Antibody variants against an EAL domain-containing protein

The binder, an antibody Fv, covers a mixed surface of helices and loops on an EAL domain-containing protein from Actinomycetes. This surface offers an arginine-rich stretch, several acidic side chains and a hydrophobic group of isoleucines.

Target: MTVTTDRATGVADDPRDLVSPETFDKITDFLVTRHRVTRRYAERVFAQTLVFLKAVADNPDIRIVPDISVDPGWHAFIEHTIEYAEFCDPVAGRFLHHVPIMIEDIGSGAVMARTIPALHATGYQVDMEFWETGESCCPPQPCF

Starting design: VH: QVQLQESGPGLVKPSETLSLTCTVSGFSVSKLSWHWVRQAPGKGLEWLGVIRVGEGAVYNTPFTSRLTISVDTSKNQFSLKLSSVTAADTAVYYCARSKKRAFDHWGQGTLVTVSS VL: EIVLTQSPDFQSVTPKEKVTITCRASQSVRLGLHWYQQKPDQSPKLLIKHIALLESGIPSRFSGSGSGTDFTLTINSLEAEDAATYYCQQSYYNAYTFGQGTKLEIK

Predicted structure:
Amino acid sequence: MTVTTDRATGVADDPRDLVSPETFDKITDFLVTRHRVTRRYAERVFAQTLVFLKAVADNPDIRIVPDISVDPGWHAFIEHTIEYAEFCDPVAGRFLHHVPIMIEDIGSGAVMARTIPALHATGYQVDMEFWETGESCCPPQPCF
Amino acid sequence: QVQLQESGPGLVKPSETLSLTCTVSGFSVSKLSWHWVRQAPGKGLEWLGVIRVGEGAVYNTPFTSRLTISVDTSKNQFSLKLSSVTAADTAVYYCARSKKRAFDHWGQGTLVTVSS
Amino acid sequence: EIVLTQSPDFQSVTPKEKVTITCRASQSVRLGLHWYQQKPDQSPKLLIKHIALLESGIPSRFSGSGSGTDFTLTINSLEAEDAATYYCQQSYYNAYTFGQGTKLEIK
């Protein structure tokens, strides 16, 4: 809805800007090596990891969870403890502890109903392919 | 009602290239990930590789030198080419879509026999 | 490469009995473990995704459990149409891999 001051439909910031280019490349390289995915896919995963972590930082009183496709980026980032701490300090003012995804969270409409708005509220680009839960790819408009 | 349908020759001579096409209907091949999986007669399932538009392909290690997966978005199709085939490549070949990394739609499969 | 080992390879079962099939991964695949059913001359069909989530249209007698490296598919009250080969599959790491399969037959 464009009547709010929310930037959901405007120019959203690039999540890569939440870390140095050096950190972005390091975590992306780690994902490529660890998971044997394409570089482009690893970049998308880590970018969405950063949006999610920003949303966690902005919302300390609610539980939001990463999509299972995004969670590998969080694990990779935490394994780089220096870079992770350097991200957490300015972004959250605290260490963002990993909370495991529970089986009950997968496919939960209630969890996504909390998580997706929190992602958009960050003002960073949200890639909905990673966060969609339904069969329809474009509910308010034709998919094809 | 996403549907996947394999097509291609059912007989290929040794040393030649096996070529298959998967036609996708009811969903755009430009979204999600698209896989090839095969099954030798009486044997289990073997993942060959995946392609995602804009990101390229990833192949199972034994096939990296012989396998090419490609996509044609204008025809809503993706394809497999396996070069230098032998009798060991005789199998039913399936195309499949993955969503959240599970194979939620499969083609009906096509038997390819490698024989002189 | 992640190796998935299923047990048993084959099981002959009386209708209405409970059936369990196990899948063991050579290293943790976290939540990336799925189960497929394949009937003779048919393509595989997704039964359960992400350890325990039943795919739409699959009967509730099917369930999954486990964590990390040890996973179980359960059929609570076997029906005749459940005679098939069952495969586990991991998707946490490329290359995706399948278990060797478990064939169920009806006595």

Binder residues carry H: for the heavy chain or L: for the light chain, and target residues have no prefix. Numbering runs sequentially along each chain. All structures and binding effects here come from computation, not experiment. Each variant is built on and compared with the reference, the best design so far.

Problem 1. Is L:L53->Y likely to make the binder stickier toward the target? Solution. No, predicted binding is about the same. In CDR-L2, tyrosine keeps leucine's contact with I106 and adds G107, while heavy-chain hydrogen bonds to T38 and G134 disappear. Either side chain seems able to cover I106. The starting design remains the reference.

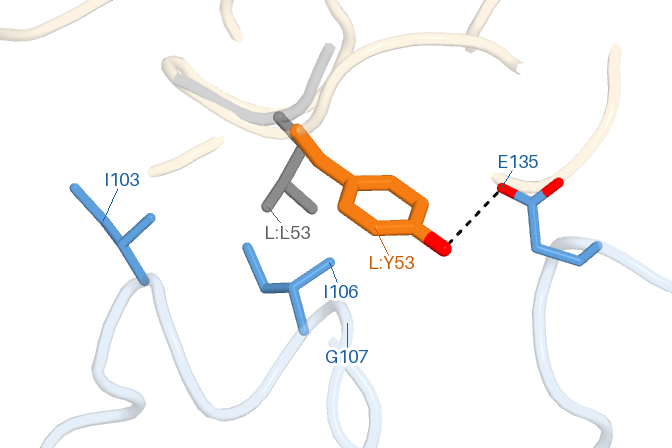
L:L53->Y is shown with I103, I106 and G107, the old side chain in gray, the new in orange and target residues in blue. In every panel, a dashed line is a polar contact in that particular model; the text follows the consensus of the predictions, so the two can differ.

Problem 2. Is H:R97->H with L:Y93->R affinity-enhancing, affinity-reducing or affinity-neutral? Solution. It is predicted to be affinity-reducing and is dropped. In CDR-L3, tyrosine lies against R34 and H35. Arginine bonds to the R34 backbone but loses H35 and brings two positive charges together, a plausible cost. Neither residue at H:97, in CDR-H3, steadily contacts the target, though that mutation may also matter.

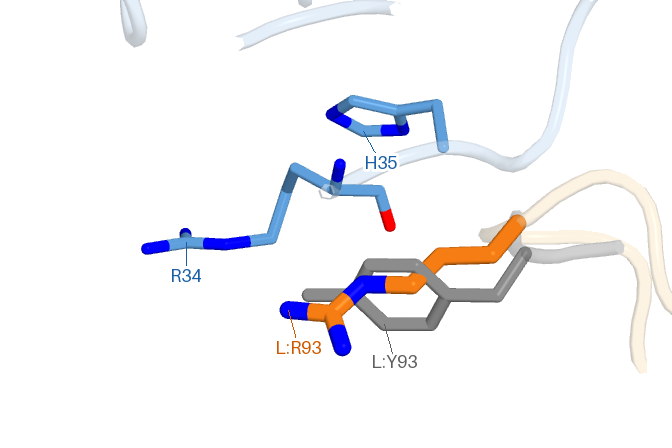
L:Y93->R is shown with R34 and H35.

Problem 3. Is the L:R30->T variant worse at binding than the reference? Solution. No, they are computed to be comparable, so the reference stays. The shorter CDR-L1 side chain gives up arginine's contact with H75, suggesting that this contact contributes little.

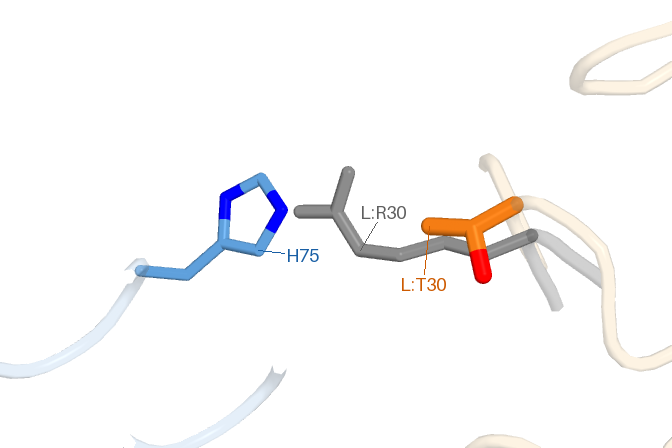
L:R30->T is shown with H75.

Problem 4. What do H:K31->S and H:K100->R do to affinity? Solution. Predicted affinity holds steady, and neither is kept. In CDR-H3, arginine preserves lysine's salt bridge to D67 and adds one to E132, but loses a hydrogen bond to the F130 backbone. Either cation appears to suit these acids. The CDR-H1 serine gives up only a glancing contact with C138.

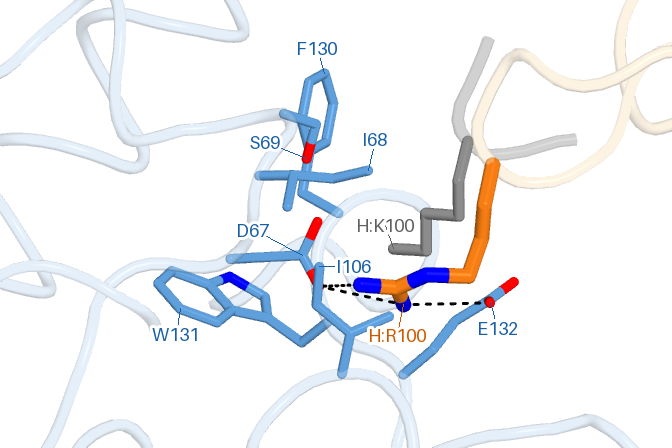
H:K100->R is shown with D67, I68, F130 and E132.

Problem 5. Does the binder bind better with H:E55->M and L:A95->P? Solution. Yes, predicted binding is far better, and this variant becomes the reference. In CDR-H2, methionine trades glutamate's R44 salt bridge and R40 contact for hydrophobic contact with F130, still resting against Y41 and R44. The CDR-L3 proline, like alanine, only grazes R36, but may stiffen its loop. Neither mutation can be credited alone.

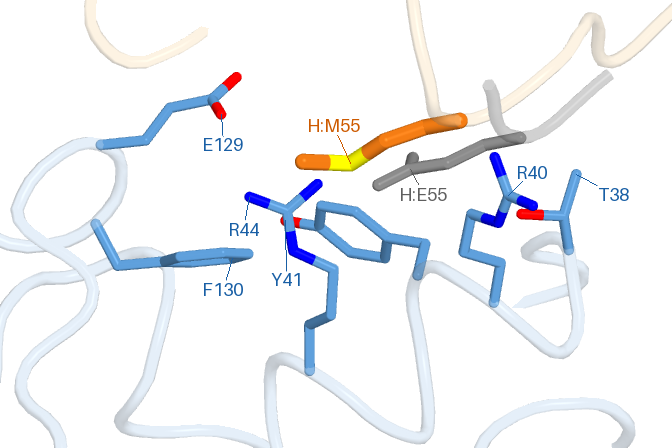
H:E55->M is shown with Y41, R44 and F130.

Problem 6. Are H:R52->D and H:M55->W likely to make the binder stickier? Solution. No, it is predicted to be far less sticky, and both CDR-H2 mutations are dropped. Aspartate replaces arginine's salt bridge to E129 with a like charge, probably causing repulsion. The bulky tryptophan gains R40 but loses R44 and F130, which may add to the cost.

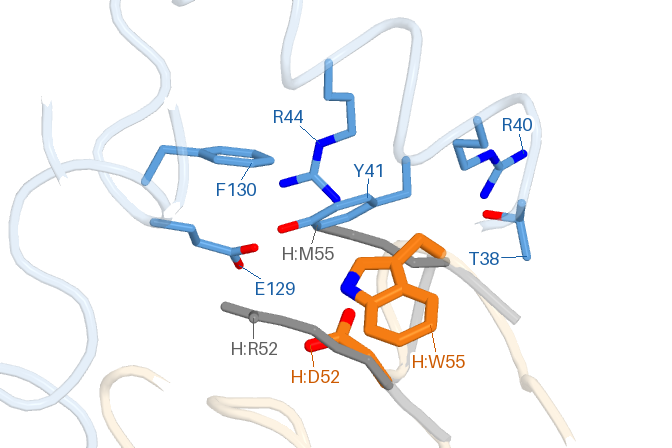
H:M55->W and H:R52->D are shown with R40, Y41, R44 and E129.

Problem 7. Which category fits H:R97->K with L:K49->G: affinity-enhancing, affinity-reducing or affinity-neutral? Solution. The pair is computed to be strongly affinity-reducing, so the reference stays. Neither position steadily touches the target before or after, so their contacts do not explain this. Elsewhere, H:M55 loses its backbone hydrogen bond to T38. The framework glycine or the lysine may alter how the loops are supported.

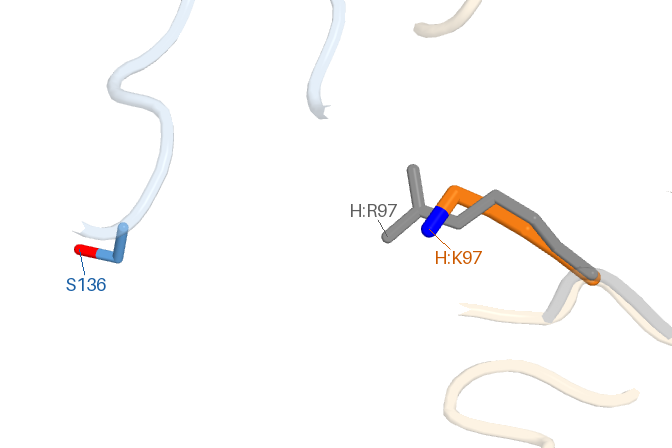
H:R97->K is shown with S136.

Problem 8. Is the variant with L:R30->Y and L:N94->L worse at binding than the reference? Solution. Yes, it is predicted to be far worse and is discarded. In the reference, L:R30 touches H75, and L:N94 in CDR-L3 hydrogen-bonds to the R36 backbone. Leucine's side chain cannot make such a bond, but the variant cannot be placed reliably on the target, so this explanation is tentative.

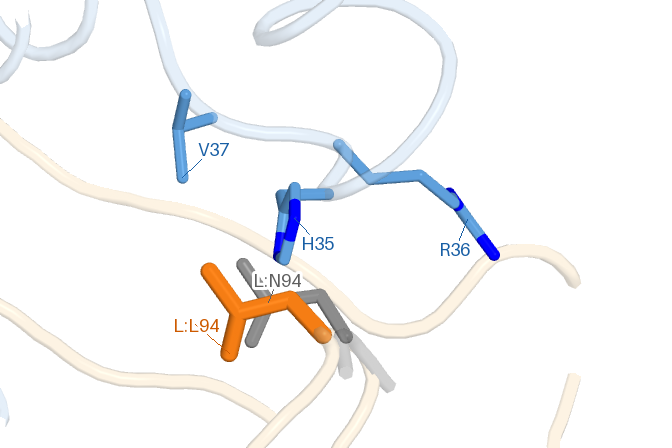
L:N94->L is shown with H35, R36 and V37.

Problem 9. What do H:S28->L and H:R101->H do to affinity? Solution. They raise predicted affinity, and both enter the reference. In CDR-H3, histidine hydrogen-bonds to S69, whereas arginine bonded to Y41. L:L31 and L:H50 gain contact with I68, perhaps reflecting a closer fit. Position H:28, in CDR-H1, makes no lasting contact either way, though its share is unresolved.

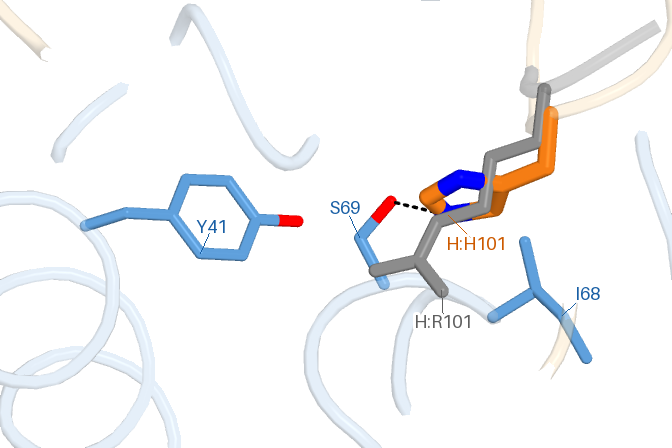
H:R101->H is shown with Y41, I68 and S69.

Problem 10. Does the binder bind better with L:H50->Y and L:Y92->L? Solution. No, modelled binding is about the same, and neither is kept. The CDR-L2 tyrosine covers I68 and I106 as histidine did. The CDR-L3 leucine loses P72 but retains the packing and backbone hydrogen bond with H35, apparently preserving what matters.

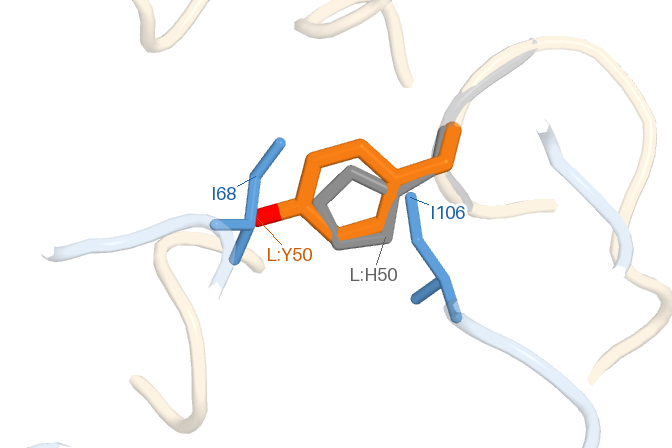
L:H50->Y is shown with I68 and I106.

Problem 11. Is H:G56->S likely to make the binder stickier? Solution. No, it is expected to be far less sticky, so glycine stays. Both residues only brush T38, but neighbouring H:M55 loses its T38 hydrogen bond and its F130 contact. Glycine probably permits a CDR-H2 backbone shape that other residues adopt poorly.

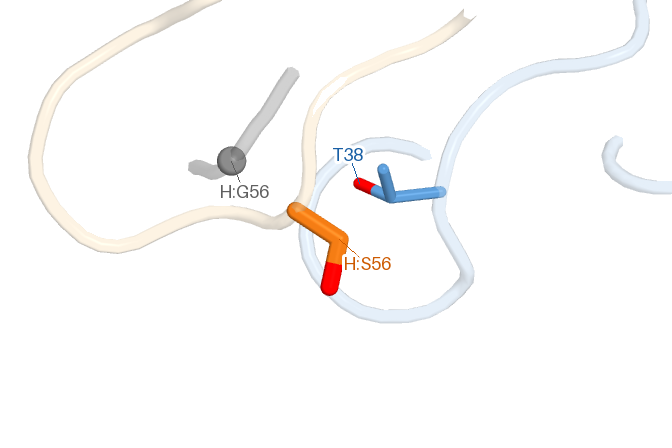
H:G56->S is shown with T38.

Problem 12. Is H:G56->A with L:R30->Y affinity-enhancing, affinity-reducing or affinity-neutral? Solution. It is predicted to be strongly affinity-reducing and is dropped. Tyrosine keeps arginine's H75 contact, and alanine, like glycine, hardly meets T38. H:M55 again loses its T38 bond and F130 contact. This echo of serine suggests that replacing glycine is costly, though tyrosine may contribute.

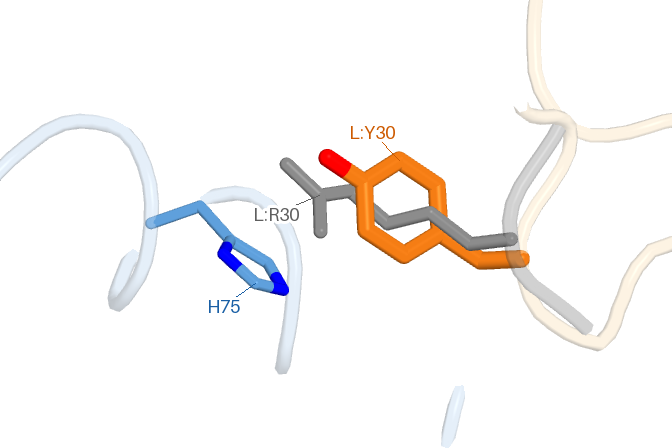
L:R30->Y is shown with H75.

Problem 13. Is the H:M55->D variant worse at binding than the reference? Solution. No, it is predicted to be better and becomes the reference. Aspartate gives up F130, keeps the T38 backbone bond, touches R40 and forms a salt bridge with R44. Elsewhere, H:R97 pairs with E135. A short acid seems to suit these arginines, so the gain in variant 5 probably did not come simply from removing a charge.

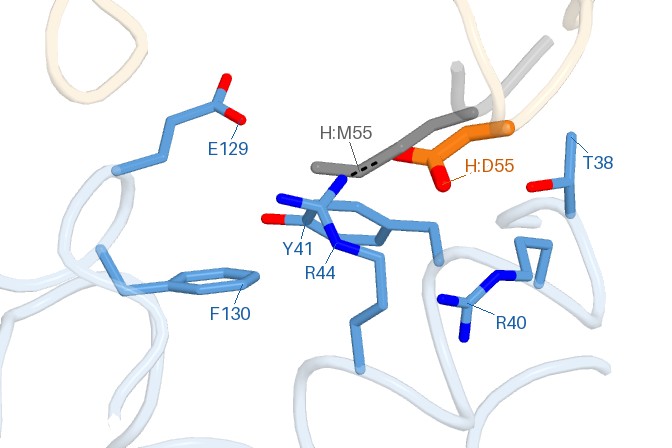
H:M55->D is shown with T38, R40, Y41 and R44.

Problem 14. What does H:L32->R do to affinity? Solution. Computed affinity shows no meaningful change, so leucine stays. This CDR-H1 position exchanges a backbone hydrogen bond to E129 for a salt bridge to E132, and the two may roughly cancel.

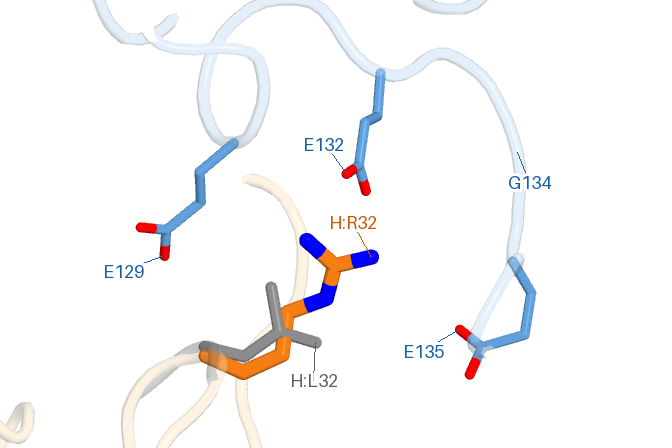
H:L32->R is shown with E129 and E132.

Problem 15. Does the binder bind better with H:G56->Y and H:R97->N? Solution. No, predicted binding is far worse, and both are dropped. Tyrosine gains packing against T38 and Y41, but H:V58 loses V37, and asparagine forfeits the E135 salt bridge. Losing glycine's flexibility, arginine's charge or both could be responsible.

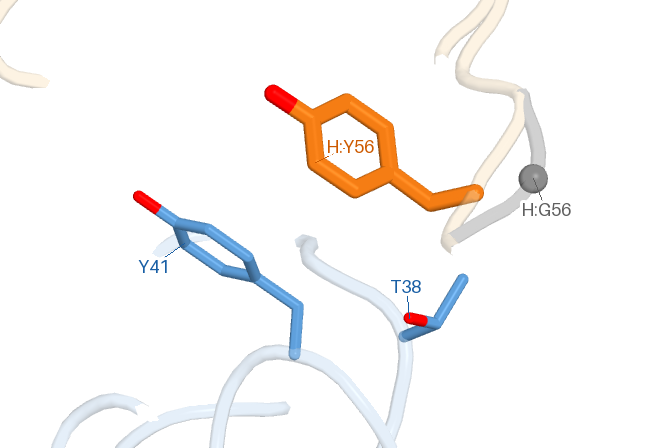
H:G56->Y is shown with T38 and Y41.

Problem 16. Are H:G54->K and L:N94->H likely to make the binder stickier? Solution. No, predicted binding is essentially unchanged, and the reference stays. Where glycine only skimmed R40, the CDR-H2 lysine makes a backbone hydrogen bond to it and a salt bridge to E129, perhaps offset by repulsion from R44. Histidine preserves asparagine's hydrogen bonds with H35 and R36.

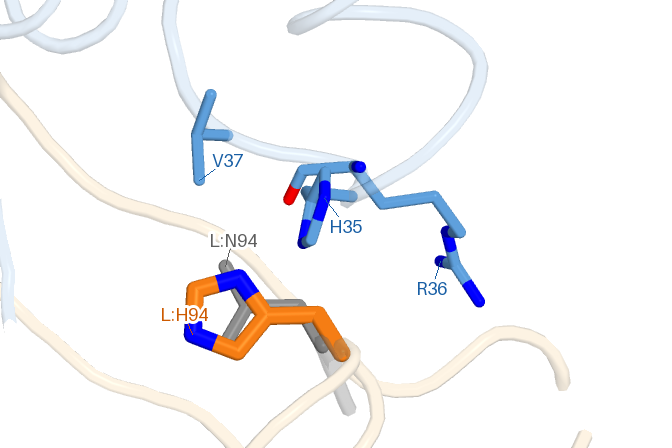
L:N94->H is shown with H35, R36 and V37.

The best design overall is variant 13, predicted to bind far better than the start. Its net mutations are H:S28->L, H:E55->D, H:R101->H and L:A95->P.

Final design: VH: QVQLQESGPGLVKPSETLSLTCTVSGFLVSKLSWHWVRQAPGKGLEWLGVIRVGDGAVYNTPFTSRLTISVDTSKNQFSLKLSSVTAADTAVYYCARSKKHAFDHWGQGTLVTVSS VL: EIVLTQSPDFQSVTPKEKVTITCRASQSVRLGLHWYQQKPDQSPKLLIKHIALLESGIPSRFSGSGSGTDFTLTINSLEAEDAATYYCQQSYYNPYTFGQGTKLEIK

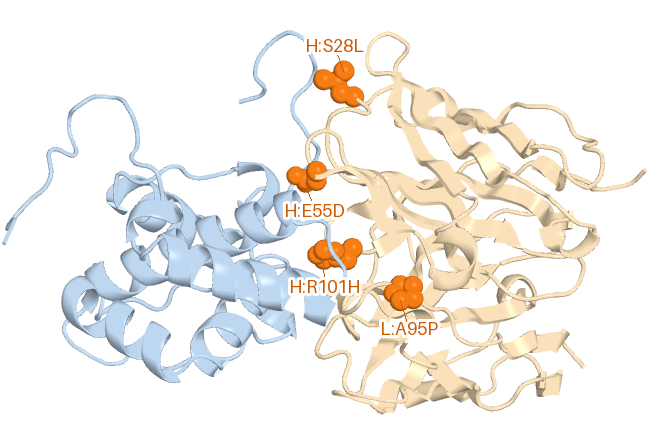
The final complex is shown with the target in pale blue, the binder in pale orange and side chains that differ from the start as orange spheres.

Against this target, the predictions favor matched charges on the heavy chain: aspartate at H:55 for R44, arginine at H:52 for E129, and lysine or arginine at H:100 for D67. They also favor glycine at H:56. Histidine at H:101, leucine at H:28, proline at L:95 and retaining arginine at H:97 look useful, although they, like the choices at H:52 and H:100, are tested only in pairs.

On the light chain, the predictions favor hydrophobic or aromatic side chains at L:31, L:50 and L:53 over the isoleucines, tyrosine at L:93 against R34 and H35, and a hydrogen-bonding residue at L:94 for R36. They argue most clearly against replacing H:G56 and, less directly, against an acid at H:52, a cation at L:93, leucine at L:94 or glycine at L:49. Extra salt bridges to E129 or E132 bring no predicted gain in the comparable variants 4, 14 and 16, so a new contact must be weighed against what it displaces.